Mutations in a minibinder against the iron donor protein CyaY

The starting design is an 81-residue helical minibinder that lays its second and third helices across a sheet of its target, the iron donor protein CyaY from a Planctomycetota bacterium. The structures and binding effects described here are all computed, and none has been measured.

Target: MDDHAFGKLADAVMARLFAILQDEDPDELDCDLAMGVLTMEFADGKKCVLNRQAAAHQLWLAEGATAWHFALDDAGRFVDTKGRGELTAVLGDVLSRRLGRRIELRKA

Starting design: SSEEFAELYEENLELVEEVKELMKEVGMSDEEIEVVYQNVINFLEMAVKIYDEDLAEAMFEQLESSQEFLEALKEKLKAAQ

A model of the two together, with the target as the first chain:
């Protein structure tokens, strides 16, 4: 897969996550998506950030002191390179912890 | 520290400019080059904009990861000349 094709795939995934998260109360979770960066701000002003990395063919997540690098597997899912889970599961858990309620990011 | 963050930021800027020139030299299209270059620039702009003490460790790791990938890409492009 070339870098342009990866960028389009990554942008589509990030746009889908953004669309799901826009239903949340902005006082609890304020999201912005621009130029391959999804910024998620919580009520306490702390942030979680997902960005695409075209050179690495990965999506990178930062929350607190933790960084994840999600690479495509053979099934087309983004999976953490250190084996800590699939993107929608990991981000769903991060957001659920921060918001104090369950957040589901899988397709419904 | 903020000083270490600024050093990694500047190193990434230098690296992406070097990678851009190497991509031109190996004959990559403007579209291919733009995808990589703008992604790194947007990432670096985001890193500066959101940098704070709460995200410092995660963002430092991501800047190091970006530097490592750009160095590897630079070496691949040099080998392709």
């Amino acid at each position: 897969m070339d870098d342009h094709a990866f960028g389009k795939l990554a942008d589509a995934v990030m746009a889908r996550l953004f669309a799901i998260l826009q239903d949340e109360d902005p006082d609890e979770l304020d999201c912005d998506l621009a130029m391959g960066v999804l910024t998620m701000e919580f009520a306490d002003g702390k942030k979680c950030v997902l960005n695409r990395q075209a050179a690495a063919h990965q999506l990178w997540l930062a929350e607190g002191a933790t960084a994840w690098h999600f690479a495509l597997d053979d099934a087309g899912r983004f999976v953490d390179t250190k084996g800590r889970g699939e993107l929608t599961a990991v981000l769903g858990d991060v957001l659920s912890r921060r918001l104090g309620r369950r957040i589901e990011l899988r397709k419904a | 520290s903020s000083e270490e963050f600024a050093e990694l930021y500047e190193e990434n800027l230098e690296l992406v400019e070097e990678v851009k020139e190497l991509m031109k030299e190996v004959g990559m299209s403007d579209e291919e080059i733009e995808v990589v270059y703008q992604n790194v620039i947007n990432f670096l702009e985001m890193a500066v904009k959101i940098y704070d003490e709460d995200l410092a460790e995660a963002m430092f790791e991501q800047l190091e990861s970006s530097q490592e990938f750009l160095e590897a890409l630079k070496e691949k492009l040099k080998a392709a000349q």

On the binder's second helix, Asn39 hydrogen bonds to the target's Arg52 and Ala54, while Phe43, Met46 and Ile50 lie along the sheet. On the third helix, Leu55 and Ala58 meet the target's Ala62, and Gln62, Ser65 and Ser66 gather around its Trp60. Below, mutated positions are always the binder's, and the residues they contact are the target's.

The first mutant, L55R, replaces a leucine that rests against Lys47, Ala62 and Glu63. The predicted call is far worse than the starting design. The mutant has no reliable placement on the target, so its contacts cannot be read. Arginine probably suits this spot poorly because it exchanges a compact hydrophobic group for a positive charge beside Lys47.

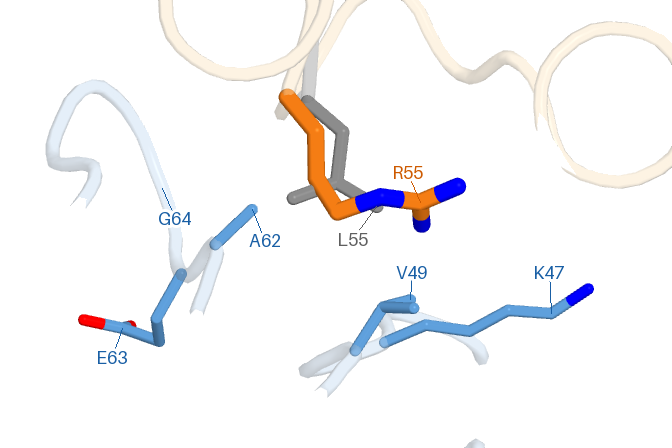
L55R near the target's Lys47, Ala62 and Glu63, with the old side chain gray, the new one orange and target residues blue. Throughout, dashed lines are the polar contacts of just the one model drawn; some don't hold up in repeat predictions, and the text doesn't count them.

E57I changes a glutamate whose only contact is Ala65, in a target loop. It likely makes the binder neither tighter nor looser, and it is not kept. Isoleucine touches the same alanine, which suggests that this contact does not depend on charge.

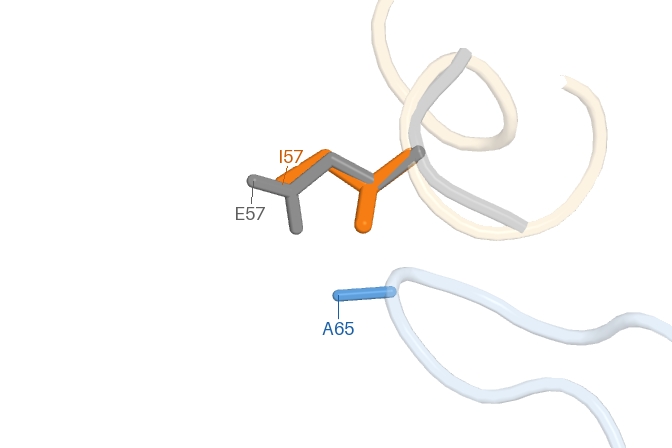
E57I beside the target's Ala65.

M46Y/A58F enlarges both Met46, which lies over Val37, Val49 and Asn51, and Ala58, which sits against Ala62 and Thr66. Per the model, the pair probably lowers affinity sharply. The binder shifts: Tyr46 hydrogen bonds to the target's Asp32 and Thr39, Phe58 reaches Val49 and Trp60, and the binder's Asn39 loses its bond to the Ala54 backbone. The rings may be too bulky for the original fit, though neither can be blamed individually.

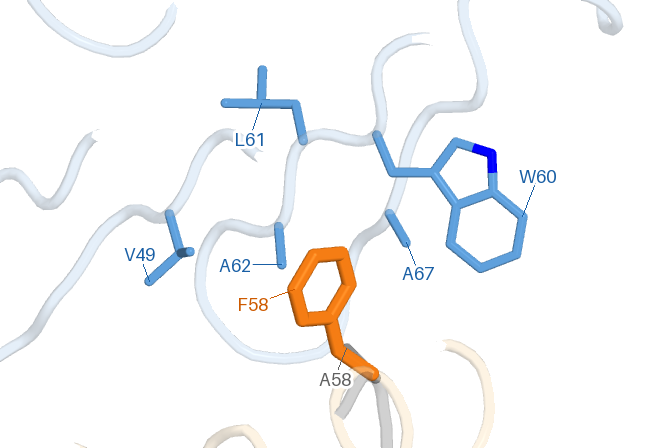
A58F with the target's Val49, Trp60, Leu61 and Ala62, the old binder superimposed on the new pose.

F43A removes a ring that contacts Gln53 and Trp60. Predicted binding deteriorates greatly. Alanine only grazes Arg52 and Gln53, and the binder's Asn39, a helical turn away, loses its hydrogen bonds to the target. The ring appears both to cover Trp60 and to keep this stretch of helix seated.

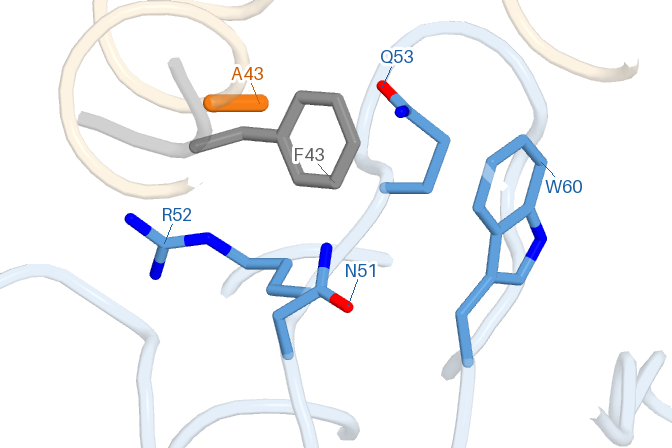
F43A near the target's Arg52, Gln53 and Trp60.

I50Y replaces an isoleucine that reaches only Val49. The computed call is better, and this mutant becomes the best design so far. Tyrosine keeps the Val49 contact, extends to Lys47 and Thr39, and hydrogen bonds to the threonine. There seems to be room here for a ring that covers more of the sheet and presents a polar tip.

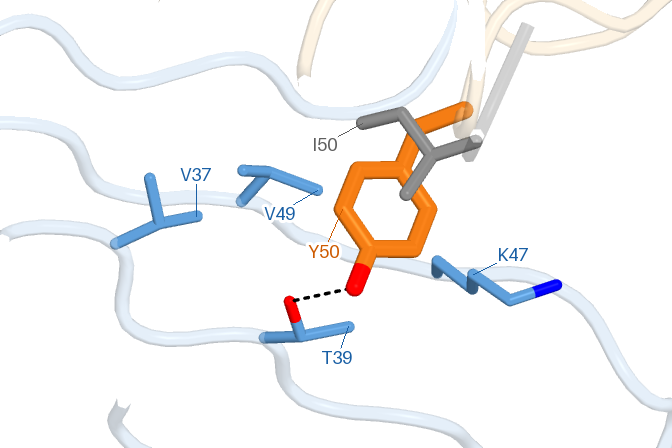
I50Y among the target's Val37, Thr39, Lys47 and Val49.

E31D shortens a glutamate that has no lasting contact with the target. It likely leaves binding about as tight as in the best design so far, and it is dropped. Aspartate makes no lasting contact either, as might be expected of a shorter side chain with the same charge.

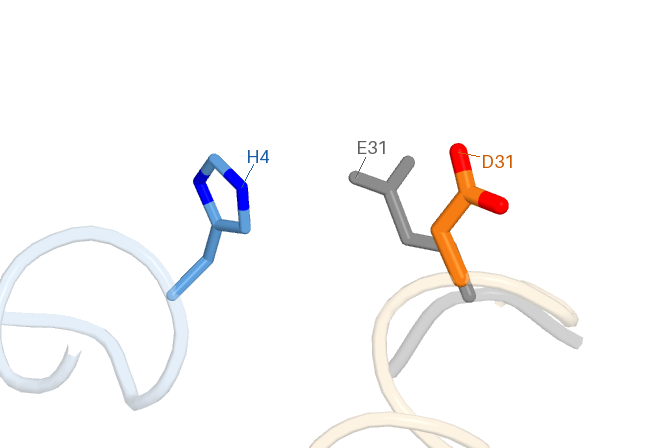
E31D with the target's His4.

D54E/L55Q alters Asp54, a loop residue next to Lys46, and Leu55, which touches Lys47 and the stretch from Ala62 to Gly64. The model predicts a steep fall in affinity. Glu54 forms salt bridges with Lys46 and Arg98 but also approaches the like-charged Glu63, while Gln55 hydrogen bonds to the backbone of Lys47 and Ala62. These polar links may fail to repay the lost leucine packing, or the charge repulsion may be costly; the pair does not separate the two.

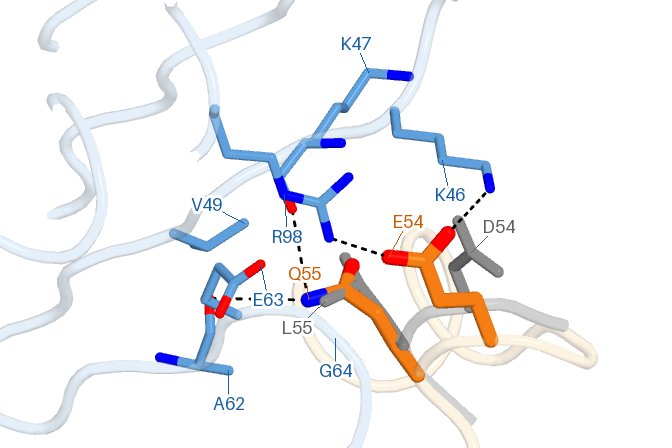
D54E/L55Q among the target's Lys46, Lys47, Ala62, Glu63 and Arg98.

D54A/A58I removes the aspartate beside Lys46 and puts a branched side chain in place of the alanine against Ala62. Modelled binding deteriorates severely, and no dependable bound arrangement emerges. Losing an acid near a lysine and crowding the target at position 58 are both plausible causes.

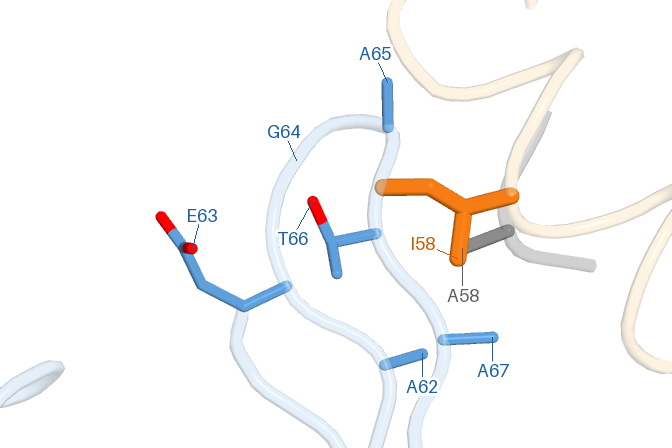
A58I against the target's Ala62 to Ala67, the mutant superimposed on the earlier design's pose.

N39W replaces an asparagine that, in the best design so far, touches Gln53 and hydrogen bonds to the backbone of Arg52 and Ala54. The predicted call is far worse. Tryptophan leans on Asp3, Ala54 and Ala55 but makes neither bond. This site seems to need a polar partner for the target backbone more than it needs added surface.

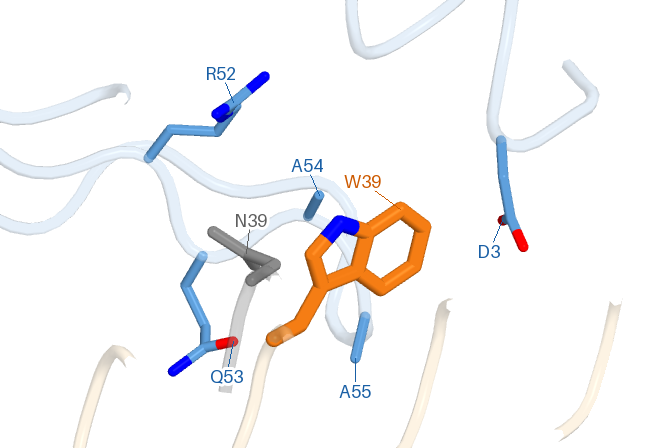
N39W near the target's Asp3, Arg52, Ala54 and Ala55.

N39D gives that same asparagine, with its backbone bonds to Arg52 and Ala54, a negative charge at nearly the same size. It likely makes a tighter binder, and it joins I50Y in the best design so far. Aspartate keeps the bond to Ala54 and forms a salt bridge with Arg52, the probable source of the gain. Elsewhere, the binder's Asn42 gains a bond to the Met35 backbone and its Asp54 pairs with Arg98.

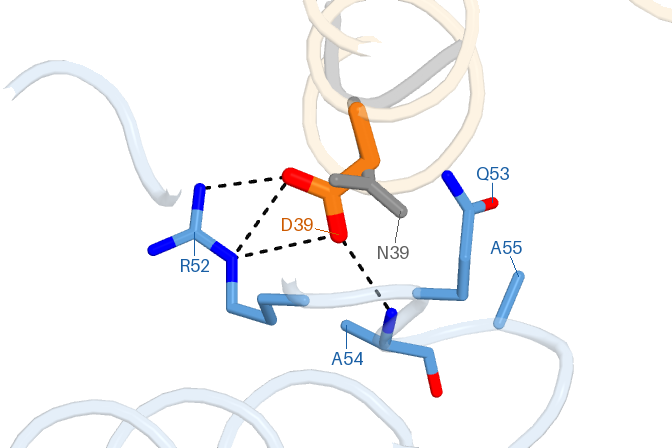
N39D beside the target's Arg52, Gln53 and Ala54.

D39E/F43Y lengthens the acid paired with Arg52 and adds a hydroxyl to the ring on Trp60. Per the model, this probably lowers affinity. Glu39 retains the salt bridge and the Ala54 bond, and Tyr43 still meets Trp60, although the binder's Asn42 slips off Met35. The contacts do little to explain the loss, and either mutation could be responsible.

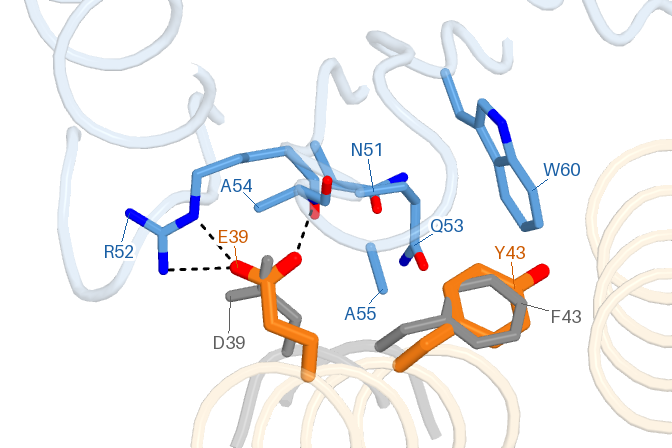
D39E/F43Y with the target's Arg52, Ala54 and Trp60.

L55K puts a lysine where leucine nestles against Lys47, Ala62, Glu63 and Gly64. Computed binding deteriorates. The lysine finds no stable partner, even with Glu63 in the area, and the binder's Asp54 loses its salt bridge to Arg98. Together with the arginine result, this suggests that the site rewards hydrophobic packing over positive charge.

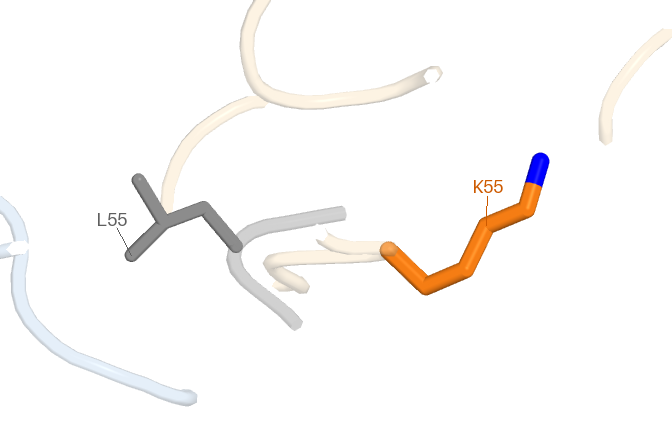
L55K, with the old binder superimposed on the new pose and no target residue near enough to be drawn.

E32D trims a glutamate that makes no persistent contact with the target. The predicted call is no real difference, so the best design so far stands. Aspartate just brushes His4, apparently too lightly to matter.

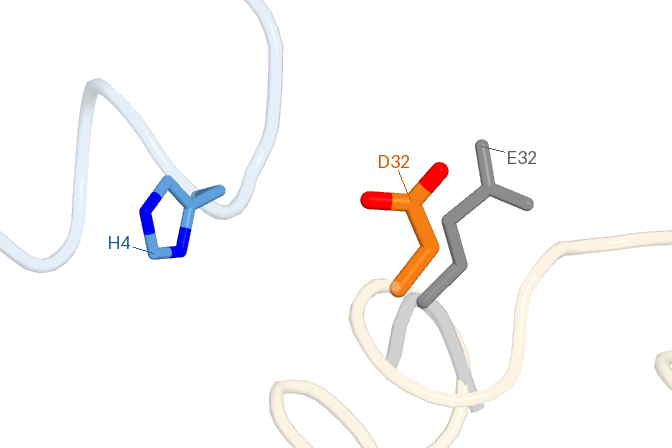
E32D near the target's His4.

D39E/L55R changes both the aspartate that bridges to Arg52 and the leucine between Lys47 and Ala62. It likely makes a much looser binder, and the model cannot place it with any certainty. L55R alone did the same to the starting design, so the arginine may be enough to account for this. The share due to Glu39 is unknown.

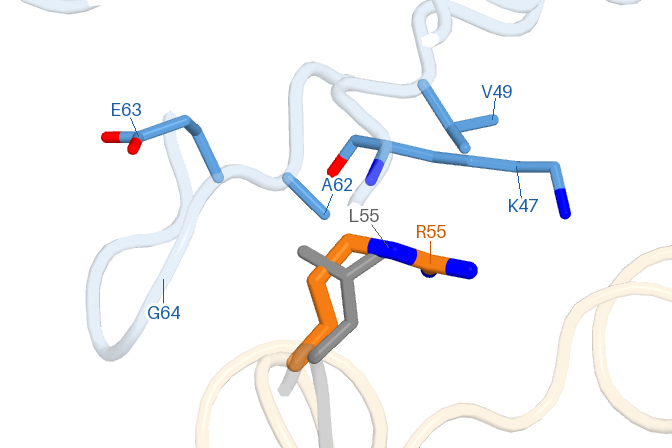
L55R, from the D39E/L55R mutant, near the target's Lys47, Ala62 and Glu63.

D39M swaps the acid that engages Arg52 and the Ala54 backbone for a flexible hydrophobic chain. Per the model, it probably reduces affinity by a wide margin. Methionine touches Ala54 and Ala55 but makes neither the salt bridge nor the hydrogen bond, and the binder's Val35 and Val36 lose their contacts with Asp3 and Ala55. As with tryptophan, nonpolar contact seems a poor substitute at this position.

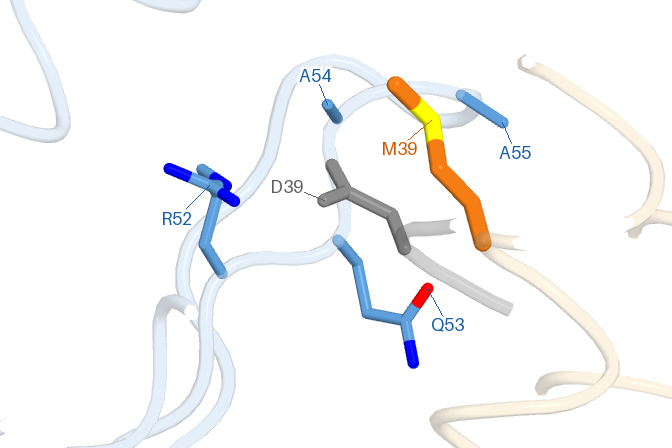
D39M beside the target's Arg52, Ala54 and Ala55.

E32D/F69T shortens the unengaged Glu32 and replaces Phe69, which rests on Ala55 and Ala56. Predicted binding improves, and both mutations enter the best design so far. Thr69 keeps both alanine contacts, while Asp32 now hydrogen bonds to the backbone of Asp3 and His4, despite the like charges of Asp2 and Asp3 nearby. The binder's Glu31, Val35 and Val36 also gain contacts, though Tyr50 loses its bond to Thr39.

Since E32D alone made no difference, the gain appears to need F69T, either by itself or in concert with the aspartate. The smaller threonine may let the binder settle closer to the target's N-terminal end.

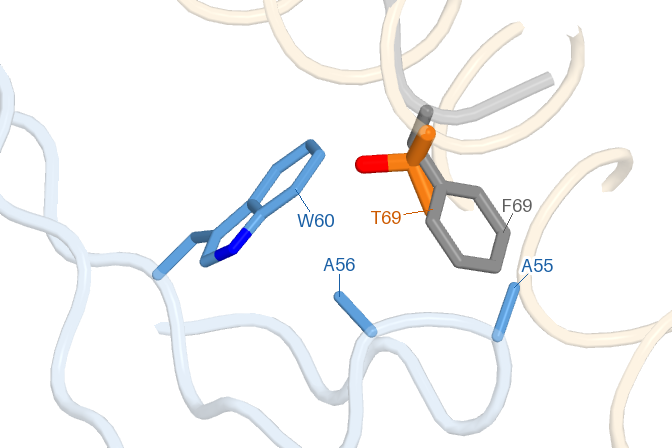
F69T next to the target's Ala55, Ala56 and Trp60.

A58H introduces a ring where alanine fits against Ala62 and Ala67. The computed call is far worse. Histidine touches the same residues, but farther along the interface the binder's Val35 leaves Asp3 and Ala54, and its Asp39 loses a backbone bond to Gln53. The larger side chain probably props the binder out of position, which would also fit the mutants that carried phenylalanine or isoleucine here.

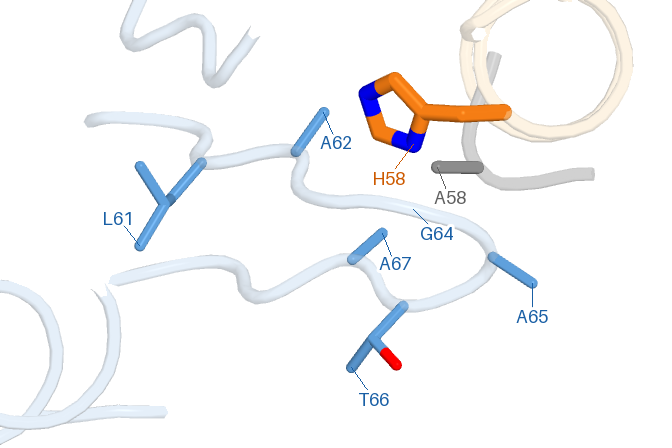
A58H against the target's Ala62, Thr66 and Ala67.

E31Q/E57V removes the charges from Glu31, which now touches His4, and Glu57, which touches Ala65. It likely leaves the binder neither tighter nor looser, and it is not adopted. Both new residues keep the old contacts, so neither charge appears important.

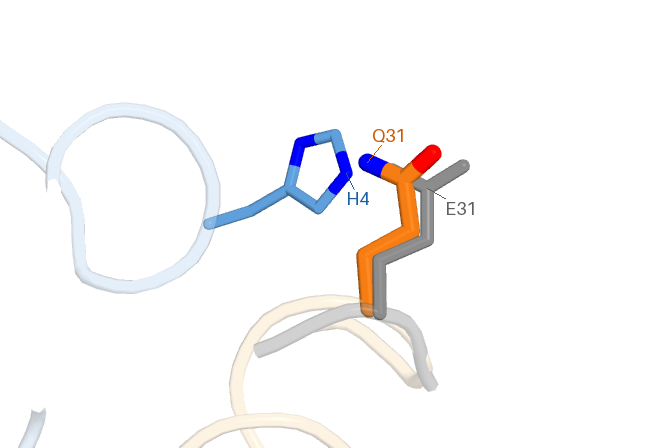
E31Q beside the target's His4.

The best design overall carries E32D/N39D/I50Y/F69T. It is predicted to bind far better than the starting design, and its interface is modelled with confidence.

Final design: SSEEFAELYEENLELVEEVKELMKEVGMSDEDIEVVYQDVINFLEMAVKYYDEDLAEAMFEQLESSQETLEALKEKLKAAQ

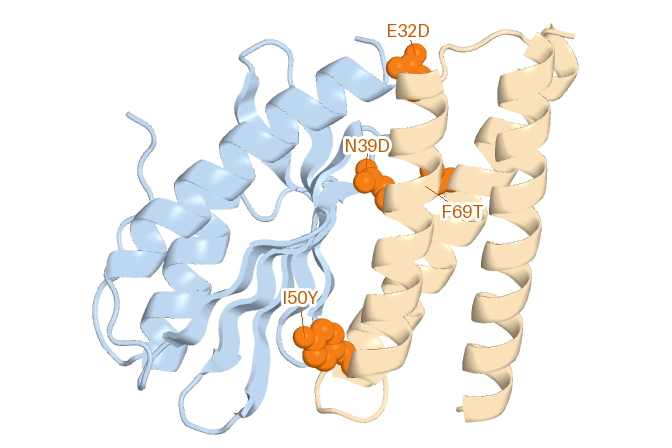
The final complex, with the target pale blue, the binder pale orange and the side chains that differ from the start as orange spheres.

For this target, the predictions favor a hydrophobic core with well-placed polar groups around it. The binder's Phe43 covers the target's Trp60, and Leu55 fills the space by Lys47 and Ala62. Position 58 does best as alanine, and position 50 benefits from a tyrosine spread over Lys47 and Val49. Position 39 favors aspartate, which can meet both Arg52 and the Ala54 backbone. Threonine at 69, combined with aspartate at 32, accompanies closer contact with the target's N-terminal end.

The binder's Met46 and Asp54 were changed only within unfavorable pairs, so keeping them is prudent, though their individual worth is unknown. Its Gln62, Ser65 and Ser66 line Trp60 but remain untested, while positions 31 and 57 tolerate the changes tried. The predictions argue against positive charge at 55 and probably glutamine too, added bulk at 58, loss of the ring at 43, and large hydrophobic side chains at 39.